# Mutations in an antibody Fv modelled against Thalassospira CheY

Target, the chemotaxis protein CheY from Thalassospira: MVSIIDDDESVRSATASLLRSLGYNVRTFSEARSFLDHPERDDTTCIITDIQMPSMTGLELQQVLLAEHSQIPMIFVTGFPNEQSEKVVRRNGAKGFFAKPFQAQELIDCLEDILSRSD

Starting Fv, with heavy (HC) and light (LC) chains each numbered sequentially: VH: EVQLVESGGGLVKPGGSLRLSCAASGFTFSDSWMNWVRQAPGKGLEWVGRIDIKSEGSPTDYAAPVKGRFTISRDDSKNTLYLQMNSLKSEDTAVYYCTTLLYDVGSGKAQQYWGQGTLVTVSS VL: QSVLTQPPSVSGAPGQRVTISCTGSSSNLGDGYLVYWYQQLPGTAPKLIIYGNNRRASGVPDRFSASKSGPSASLAITGLQAEDEADYYCQSLDWLSPEHTVFGTGTKVTVL

Computed backbone of the complex, before any changes:
């Protein structure tokens, strides 16, 4: 299961459609708390999250998951790319960081590397 | 084993109606996009439409030649996909396939599954 | 509804490389689209060879490869074998607006 967290309905829907076009099972959330409180969140094999979200940012979500010792890989997307934000999330273990609008192939390649696809 | 089995094809006059079924097994049907694809005899493939998963409200999308005439629905309790075809035209004559793309975590690769197809003939 | 243009046929001797072009426009094949490739043997349902522009489907040998550049895509078959003789279709998918999904015109591959 790939979990997508983004408060922008258009981006959330588009990203889910992209991943489902590749055969992935996808669950979507409009806010980070909804993901954290989801009873089946542990079936998540990768998180794709926006950074700039109301209430809880993608960075704050990352910090919560780190404090819980979560091993779930995270990919970050943002409409406001920032070298400092990228450095922080990557130092905390992020597997990808992409500016919106992102190139579909770059996200696909990153996700497949994370899920340990064999050739 | 993933299986898709279409049924309900046959001969129908122009302007008539027909309902196709696609029985699914061997995967979690409720989590999968489902598509209809058709192929006229001796011709190429043509996408007909798609239905999304129930948790997204099962929205549907259709190719322009069939929009307004065809309706895709699903019954997740019966693992069955449907295609209701109304106002049929001779150009709708084709083998109709249901199909889905499934990611296999074990192999790290996707595979697309197709039924055997069901023939719809629209002729006066 | 627009279609993607493929050559009607290509041929090669066993062991050779053949390529199949798939040409569209920015409105049906480009940055907003994913490309899929299908093999269809006579009298059978199609089989997925390539998904997501360049990813081989499960069970597909590595002598099949694909690429996409601008409004064009290409399938390559190296080490051509008799079993590769089939019809091949490209498909473009607009994951934002699925109603723009189209197949190519099809290419018959003949093994000499």
């Amino acid at each position: 299961m790939v979990s997508i967290i983004d408060d922008d309905e258009s981006v959330r829907s588009a990203t889910a459609s992209l991943l489902r076009s590749l055969g992935y099972n996808v669950r979507t959330f409009s806010e980070a708390r909804s993901f954290l409180d989801h009873p089946e969140r542990d079936d998540t094999t990768c998180i794709i999250t926006d950074i700039q979200m109301p209430s809880m940012t993608g960075l704050e979500l990352q910090q919560v998951l780190l404090a819980e010792h979560s091993q779930i890989p995270m990919i970050f997307v943002t409409g406001f790319p920032n070298e400092q934000s990228e450095k922080v999330v990557r130092r905390n273990g992020a597997k990808g960081f992409f500016a919106k609008p992102f190139q579909a192939q770059e996200l696909i390649d990153c996700l497949e590397d994370i899920l340990s696809r064999s050739d | 084993e993933v299986q898709l089995v279409e049924s309900g094809g046959g001969l129908v006059k122009p302007g008539g109606s027909l309902r196709l079924s696609c029985a699914a097994s061997g995967f979690t049907f409720s989590d999968s996009w489902m598509n209809w694809v058709r192929q006229a005899p001796g011709k190429g493939l043509e996408w007909v439409g798609r239905i999304d998963i129930k948790s997204e409200g099962s929205p549907t999308d259709y190719a322009a030649p069939v929009k307004g005439r065809f309706t895709i629905s699903r019954d997740d309790s019966k693992n069955t996909l449907y295609l209701q075809m109304n106002s049929l035209k001779s150009e709708d004559t084709a083998v109709y396939y249901c199909t889905t793309l499934l990611y296999d975590v074990g192999s790290g690769k996707a595979q697309q599954y197709w039924g055997q197809g069901t023939l719809v003939t629209v002729s006066s | 509804q627009s279609v993607l243009t493929q050559p009607p046929s290509v041929s090669g001797a066993p062991g050779q490389r053949v390529t199949i072009s798939c040409t569209g426009s920015s409105s049906n094949l480009g940055d907003g689209y994913l490309v899929y490739w299908y093999q269809q043997l006579p009298g059978t349902a199609p089989k997925l060879i390539i998904y997501g522009n360049n990813r081989r489907a499960s069970g597909v040998p590595d002598r099949f490869s694909a690429s996409k550049s601008g409004p064009s895509a290409s399938l390559a078959i190296t080490g051509l074998q008799a079993e590769d003789e089939a019809d091949y279709y490209c498909q473009s998918l607009d994951w934002l607006s699925p109603e723009h999904t189209v197949f190519g015109t099809g290419t018959k591959v003949t093994v000499l």

All structures and binding effects described here are computed estimates that await experimental testing.

## Design 1: LC proline in place of Leu34, serine in place of Arg55, aspartate in place of Leu93

Predicted affinity decreases sharply against the starting Fv, which remains the running best. Originally, LC Leu34 and Leu93 touch target Leu18 and Ser21 on one helix, while LC Arg55 forms salt bridges with target Asp109 and Glu112 on another. The mutant cannot be placed reliably, so lost packing and charge pairing are only plausible causes.

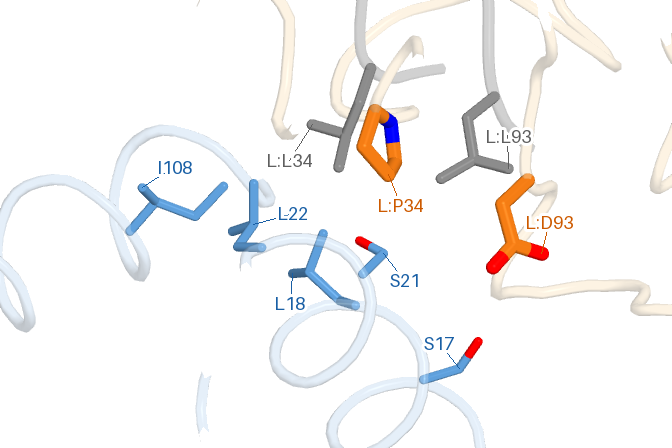
LC proline in place of Leu34 and aspartate in place of Leu93 near target Leu18 and Ser21, with old side chains gray, new ones orange and target residues blue. Each close-up shows one of several predicted models, with close polar atoms joined by dashes; the discussion ignores those that don't recur across predictions.

## Design 2: HC glutamate in place of Trp33, tyrosine in place of Ser58; LC tyrosine in place of Trp95, isoleucine in place of Leu96

This combination underperforms the running best in silico. HC Trp33, in CDR-H1, lies against target Ser17, Arg20 and Ser21, whereas glutamate makes no lasting contact. HC position 58 stays unengaged, and both LC replacements keep their partners, with Tyr95 adding a backbone hydrogen bond to target Ser17. Losing the broad HC indole is the likeliest cost.

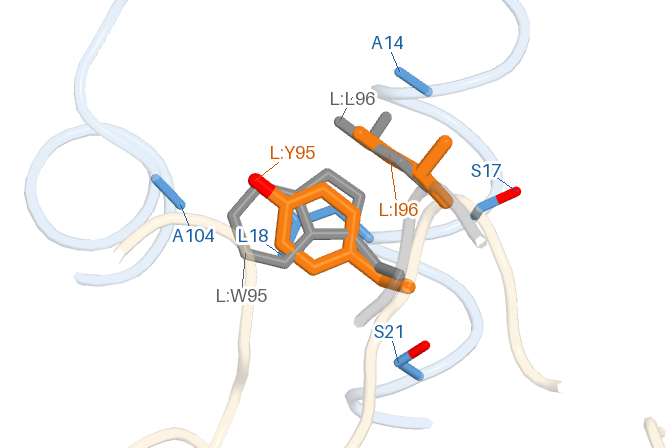
LC tyrosine in place of Trp95 and isoleucine in place of Leu96 near target Ala14, Ser17 and Leu18.

## Design 3: LC tyrosine in place of Trp95

Predicted affinity is essentially unchanged, and the running best stands. The smaller CDR-L3 ring still covers target Leu18 and Ala104 but gives up Ser17. Either aromatic apparently suits this nonpolar patch.

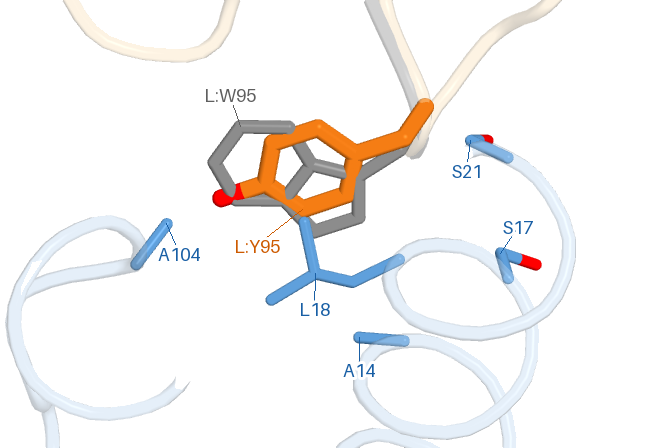
LC tyrosine in place of Trp95 near target Ser17, Leu18 and Ala104.

## Design 4: HC tryptophan in place of Asp52, threonine in place of Tyr103; LC histidine in place of Arg55, methionine in place of Trp95

Computed binding goes down relative to the running best, and the binding geometry is uncertain. HC Tyr103, in CDR-H3, originally lies against target Tyr24 and shares a backbone hydrogen bond with target Gly23. Threonine lacks its ring, methionine removes another ring, and mostly neutral histidine is a poor substitute for arginine beside acids. Any of these, or the added bulk at HC 52, could contribute.

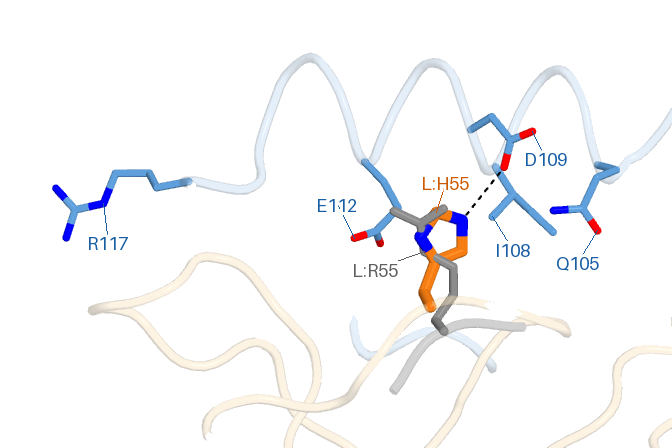
LC histidine in place of Arg55 near target Asp109 and Glu112.

## Design 5: HC threonine in place of Asp52

Predicted binding stays level with the running best, which is retained. This CDR-H2 aspartate only grazes target Arg20, and threonine makes no persistent contact, so the charge seems dispensable. HC Trp33 and LC Leu93 also lose contact with target Ser21, without evident cost.

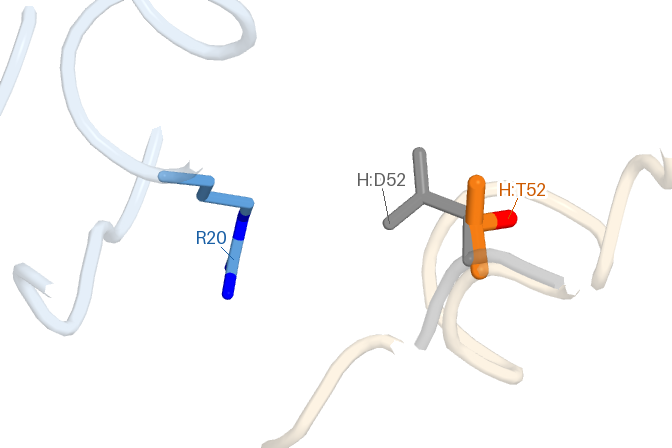
HC threonine in place of Asp52 near target Arg20.

## Design 6: HC glutamate in place of Asp31, phenylalanine in place of Leu101; LC arginine in place of Gly52, tyrosine in place of Trp95

Predicted binding is much weaker than for the running best, and no dependable arrangement emerges. Beforehand, HC Leu101 rests against target Leu22 and Gly23, LC Gly52 skims target Leu22 and Gln105, and HC Asp31 brushes target Asn25. Larger side chains may crowd the region around Leu22. LC Tyr95, neutral alone, is a less likely cause.

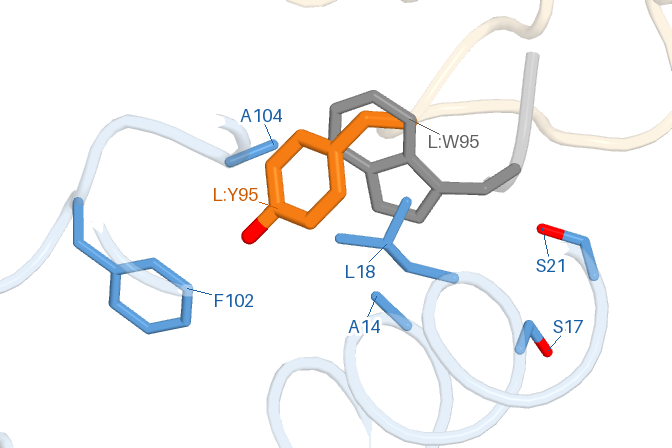
LC tyrosine in place of Trp95 near target Leu18, Phe102 and Ala104.

## Design 7: HC asparagine in place of Asp52, histidine in place of Gly108, arginine in place of Lys109; LC tyrosine in place of Trp95

Predicted affinity increases, making this the running best. HC His108 reaches from CDR-H3 to target Ser116, which glycine did not engage. LC Tyr95 keeps target Ser17 and Leu18, drops Ala104 and gains a backbone hydrogen bond to Ser17. HC Asn52 and Arg109 remain peripheral.

Elsewhere, LC Leu34, Asn53 and Arg55 loosen against target Leu18, Gln105 and Glu112, respectively, although the salt bridges survive. The new contacts may outweigh these losses, but no mutation can be credited individually.

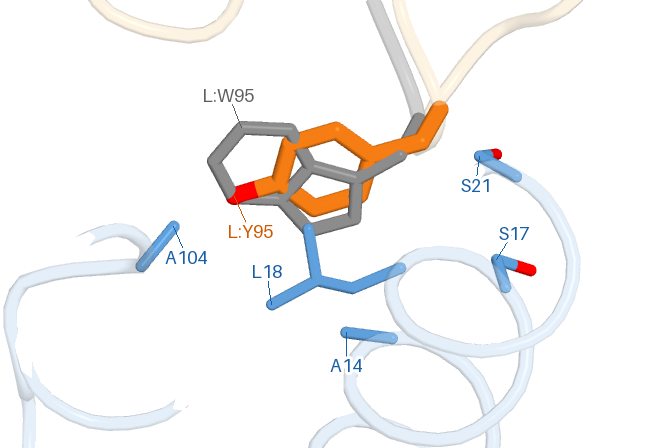
LC tyrosine in place of Trp95 near target Ser17 and Leu18.

## Design 8: HC leucine in place of Asn52, glycine in place of His108; LC asparagine in place of Asp94

Against the new running best, predicted affinity is lower. Restoring HC Gly108 leaves only a glancing contact with target Ser116, and neither other replacement engages the target. LC Leu34 and Arg55 regain packing, while HC Trp33 loses target Ser21. The result is consistent with a useful histidine, without isolating it.

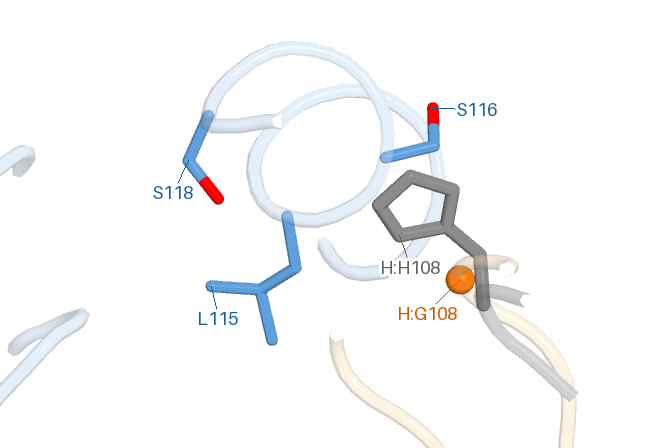
HC glycine in place of His108 near target Ser116.

## Design 9: HC serine in place of Leu101

Computed binding goes down steeply from the running best with this single mutation. Leucine covers target Leu22 and Gly23, where the helix ends, and the serine variant has no reliable placement. A small polar group probably cannot replace that hydrophobic packing.

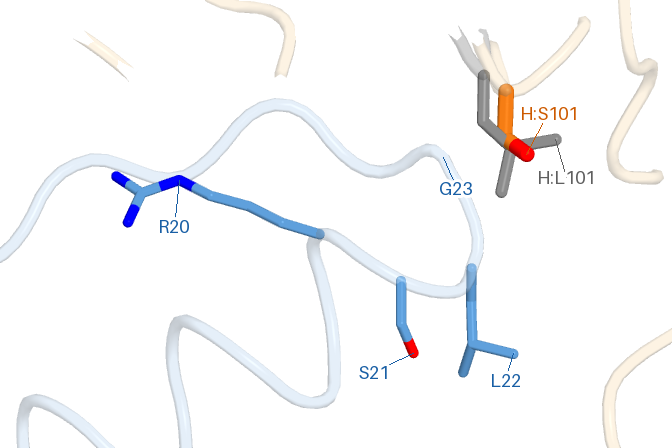
HC serine in place of Leu101 near target Leu22 and Gly23.

## Design 10: LC phenylalanine in place of Tyr51, methionine in place of Arg55, phenylalanine in place of Tyr95

These mutations underperform the running best in silico by a wide margin. Both phenylalanines preserve earlier contacts, including target Leu22 for framework position 51. LC Met55, in CDR-L2, touches target Ile108 and Glu112 but cannot form salt bridges. Despite added contacts elsewhere, the missing charge is the most evident liability, though the lost hydroxyls may also matter.

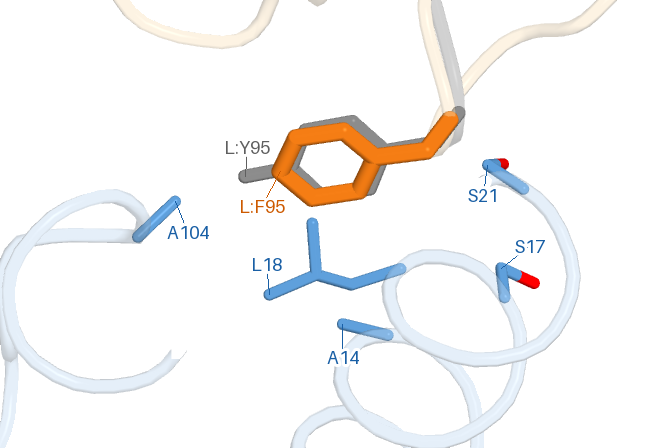
LC phenylalanine in place of Tyr95 near target Ser17, Leu18 and Ala104.

## Design 11: HC serine in place of Ala110

Predicted binding is stronger, and the serine joins the running best. The CDR-H3 alanine only skirts target Leu22 and Gly23, whereas serine hydrogen-bonds to the Leu22 backbone. Its hydroxyl probably satisfies a free carbonyl at the helix end while adding little bulk.

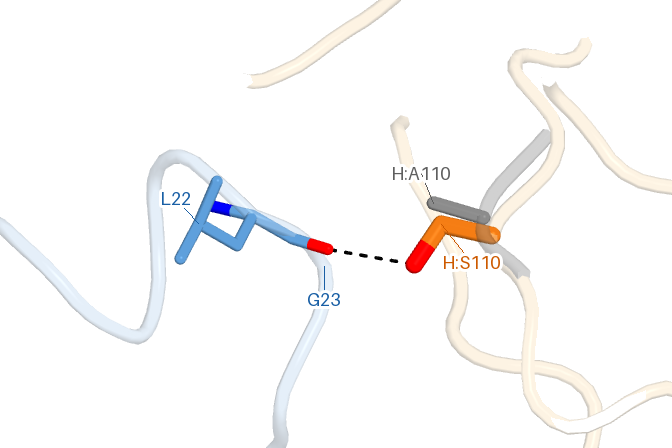
HC serine in place of Ala110 near target Leu22 and Gly23.

## Design 12: HC tyrosine in place of Gly106, leucine in place of Arg109; LC histidine in place of Tyr36

Predicted affinity decreases from the running best. LC His36, in CDR-L1, retains tyrosine's hydrogen bond to the target Ser21 backbone. Neither HC replacement engages the target, and a faint contact between HC Arg109 and target Glu112 disappears. LC Leu96 loses target Ala14 as LC Leu34 gains target Leu22. These small shifts do not clearly explain the decline.

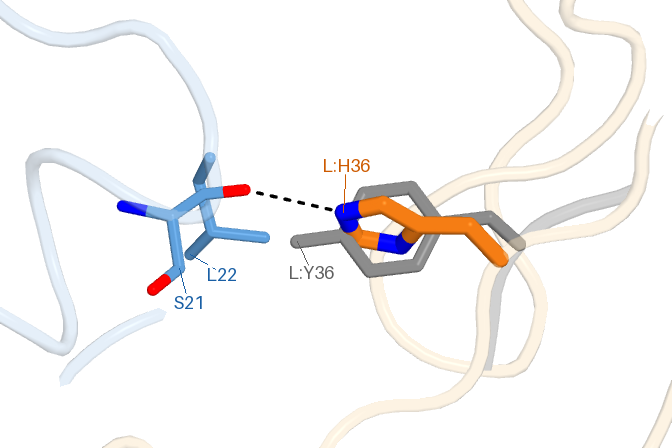
LC histidine in place of Tyr36 near target Ser21 and Leu22.

## Design 13: HC tryptophan in place of Ile53, aspartate in place of Tyr103; LC aspartate in place of Leu34, arginine in place of Tyr95

Predicted affinity is far lower than for the running best, and the complex cannot be modelled with confidence. Charges replace side chains facing target Tyr24 and Leu18, which probably prefer nonpolar partners. Tryptophan may also be too large where HC Ile53 meets target Arg20.

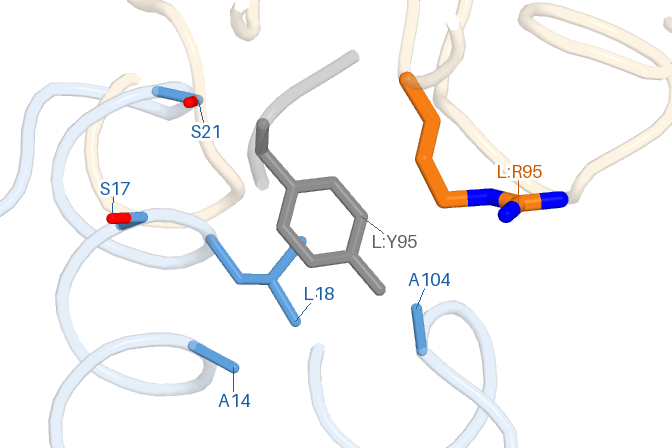
LC arginine in place of Tyr95, overlaid on the earlier design's pose, near target Ser17 and Leu18.

## Design 14: HC valine in place of Ile53, tryptophan in place of Ser55, lysine in place of Gln111

Computed binding goes up, and all these mutations enter the running best. Where CDR-H2 Ser55 made no lasting contact, tryptophan lies against target Arg27, Phe29 and His38 and hydrogen-bonds with Thr28, including its backbone. HC Val53 maintains contact with target Arg20, HC Glu56 gains packing there, and HC Lys111 stays unengaged. The indole's reach onto the target strand is the probable, though not isolated, source of the gain.

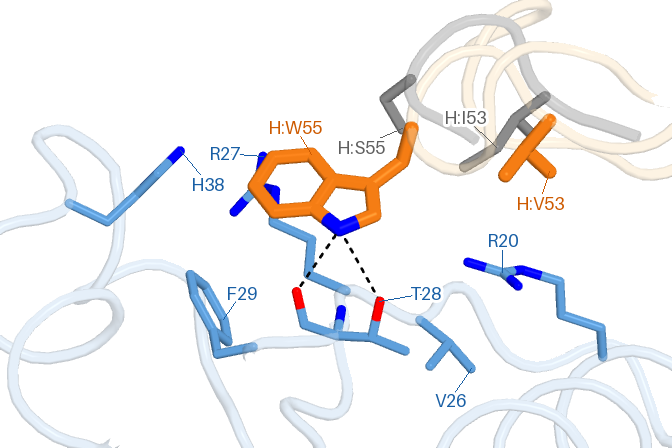
HC valine in place of Ile53 and tryptophan in place of Ser55 near target Arg20, Arg27, Thr28, Phe29 and His38.

## Design 15: HC glutamine in place of Trp33, asparagine in place of His108, asparagine in place of Arg109; LC isoleucine in place of Leu34

Predicted binding is weaker, so the running best is unchanged. HC Gln33 keeps target Arg20 but loses Ser17 and Ser21. HC Asn108 still touches target Ser116, HC Asn109 is unengaged, and LC Ile34 meets target Leu18. HC Asn52 gains a hydrogen bond to target Arg20, but HC Val53 leaves that residue and HC Trp55 loses its bonds to target Thr28. As in design 2, removing Trp33 may be costly.

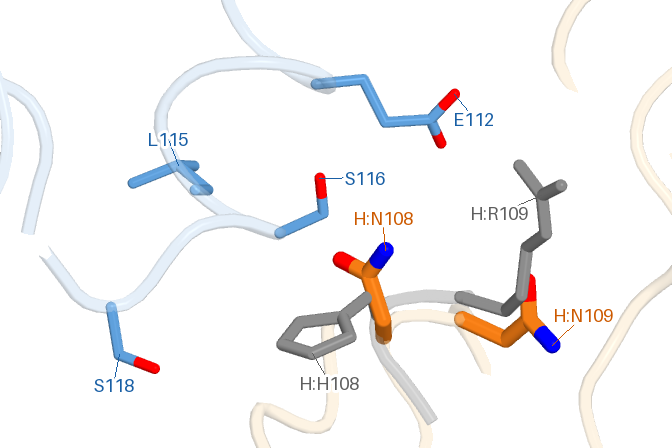
HC asparagines in place of His108 and Arg109 near target Glu112 and Ser116.

## Final sequence and target preferences

Design 14 is the overall best, with far higher predicted affinity than the start and a confidently modelled interface. It carries HC Asn52, Val53, Trp55, His108, Arg109, Ser110 and Lys111, plus LC Tyr95.

Final Fv: VH: EVQLVESGGGLVKPGGSLRLSCAASGFTFSDSWMNWVRQAPGKGLEWVGRINVKWEGSPTDYAAPVKGRFTISRDDSKNTLYLQMNSLKSEDTAVYYCTTLLYDVGSHRSKQYWGQGTLVTVSS VL: QSVLTQPPSVSGAPGQRVTISCTGSSSNLGDGYLVYWYQQLPGTAPKLIIYGNNRRASGVPDRFSASKSGPSASLAITGLQAEDEADYYCQSLDYLSPEHTVFGTGTKVTVL

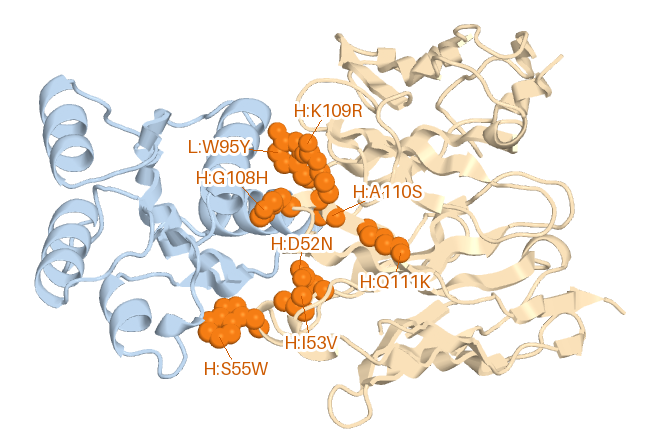
The final complex, with the target pale blue, the binder pale orange and mutated side chains as orange spheres.

The predictions favor broad coverage of the target helix spanning Ala14 to Leu22 and the loop after it, using HC Trp33, Leu101 and Tyr103 and tryptophan or tyrosine at LC 95. Single mutations most directly support leucine at HC 101 and a small hydrogen-bond donor at HC 110, both beside target Leu22.

Combined mutations suggest keeping LC Arg55 against target Asp109 and Glu112, a large aromatic at HC 55 over the target strand, and a side chain at HC 108 that reaches target Ser116. The predictions disfavor small or polar replacements for HC Trp33 and Leu101, loss of charge at LC 55, charges facing target Leu18 or Tyr24, and, more tentatively, substantial extra bulk around target Leu22.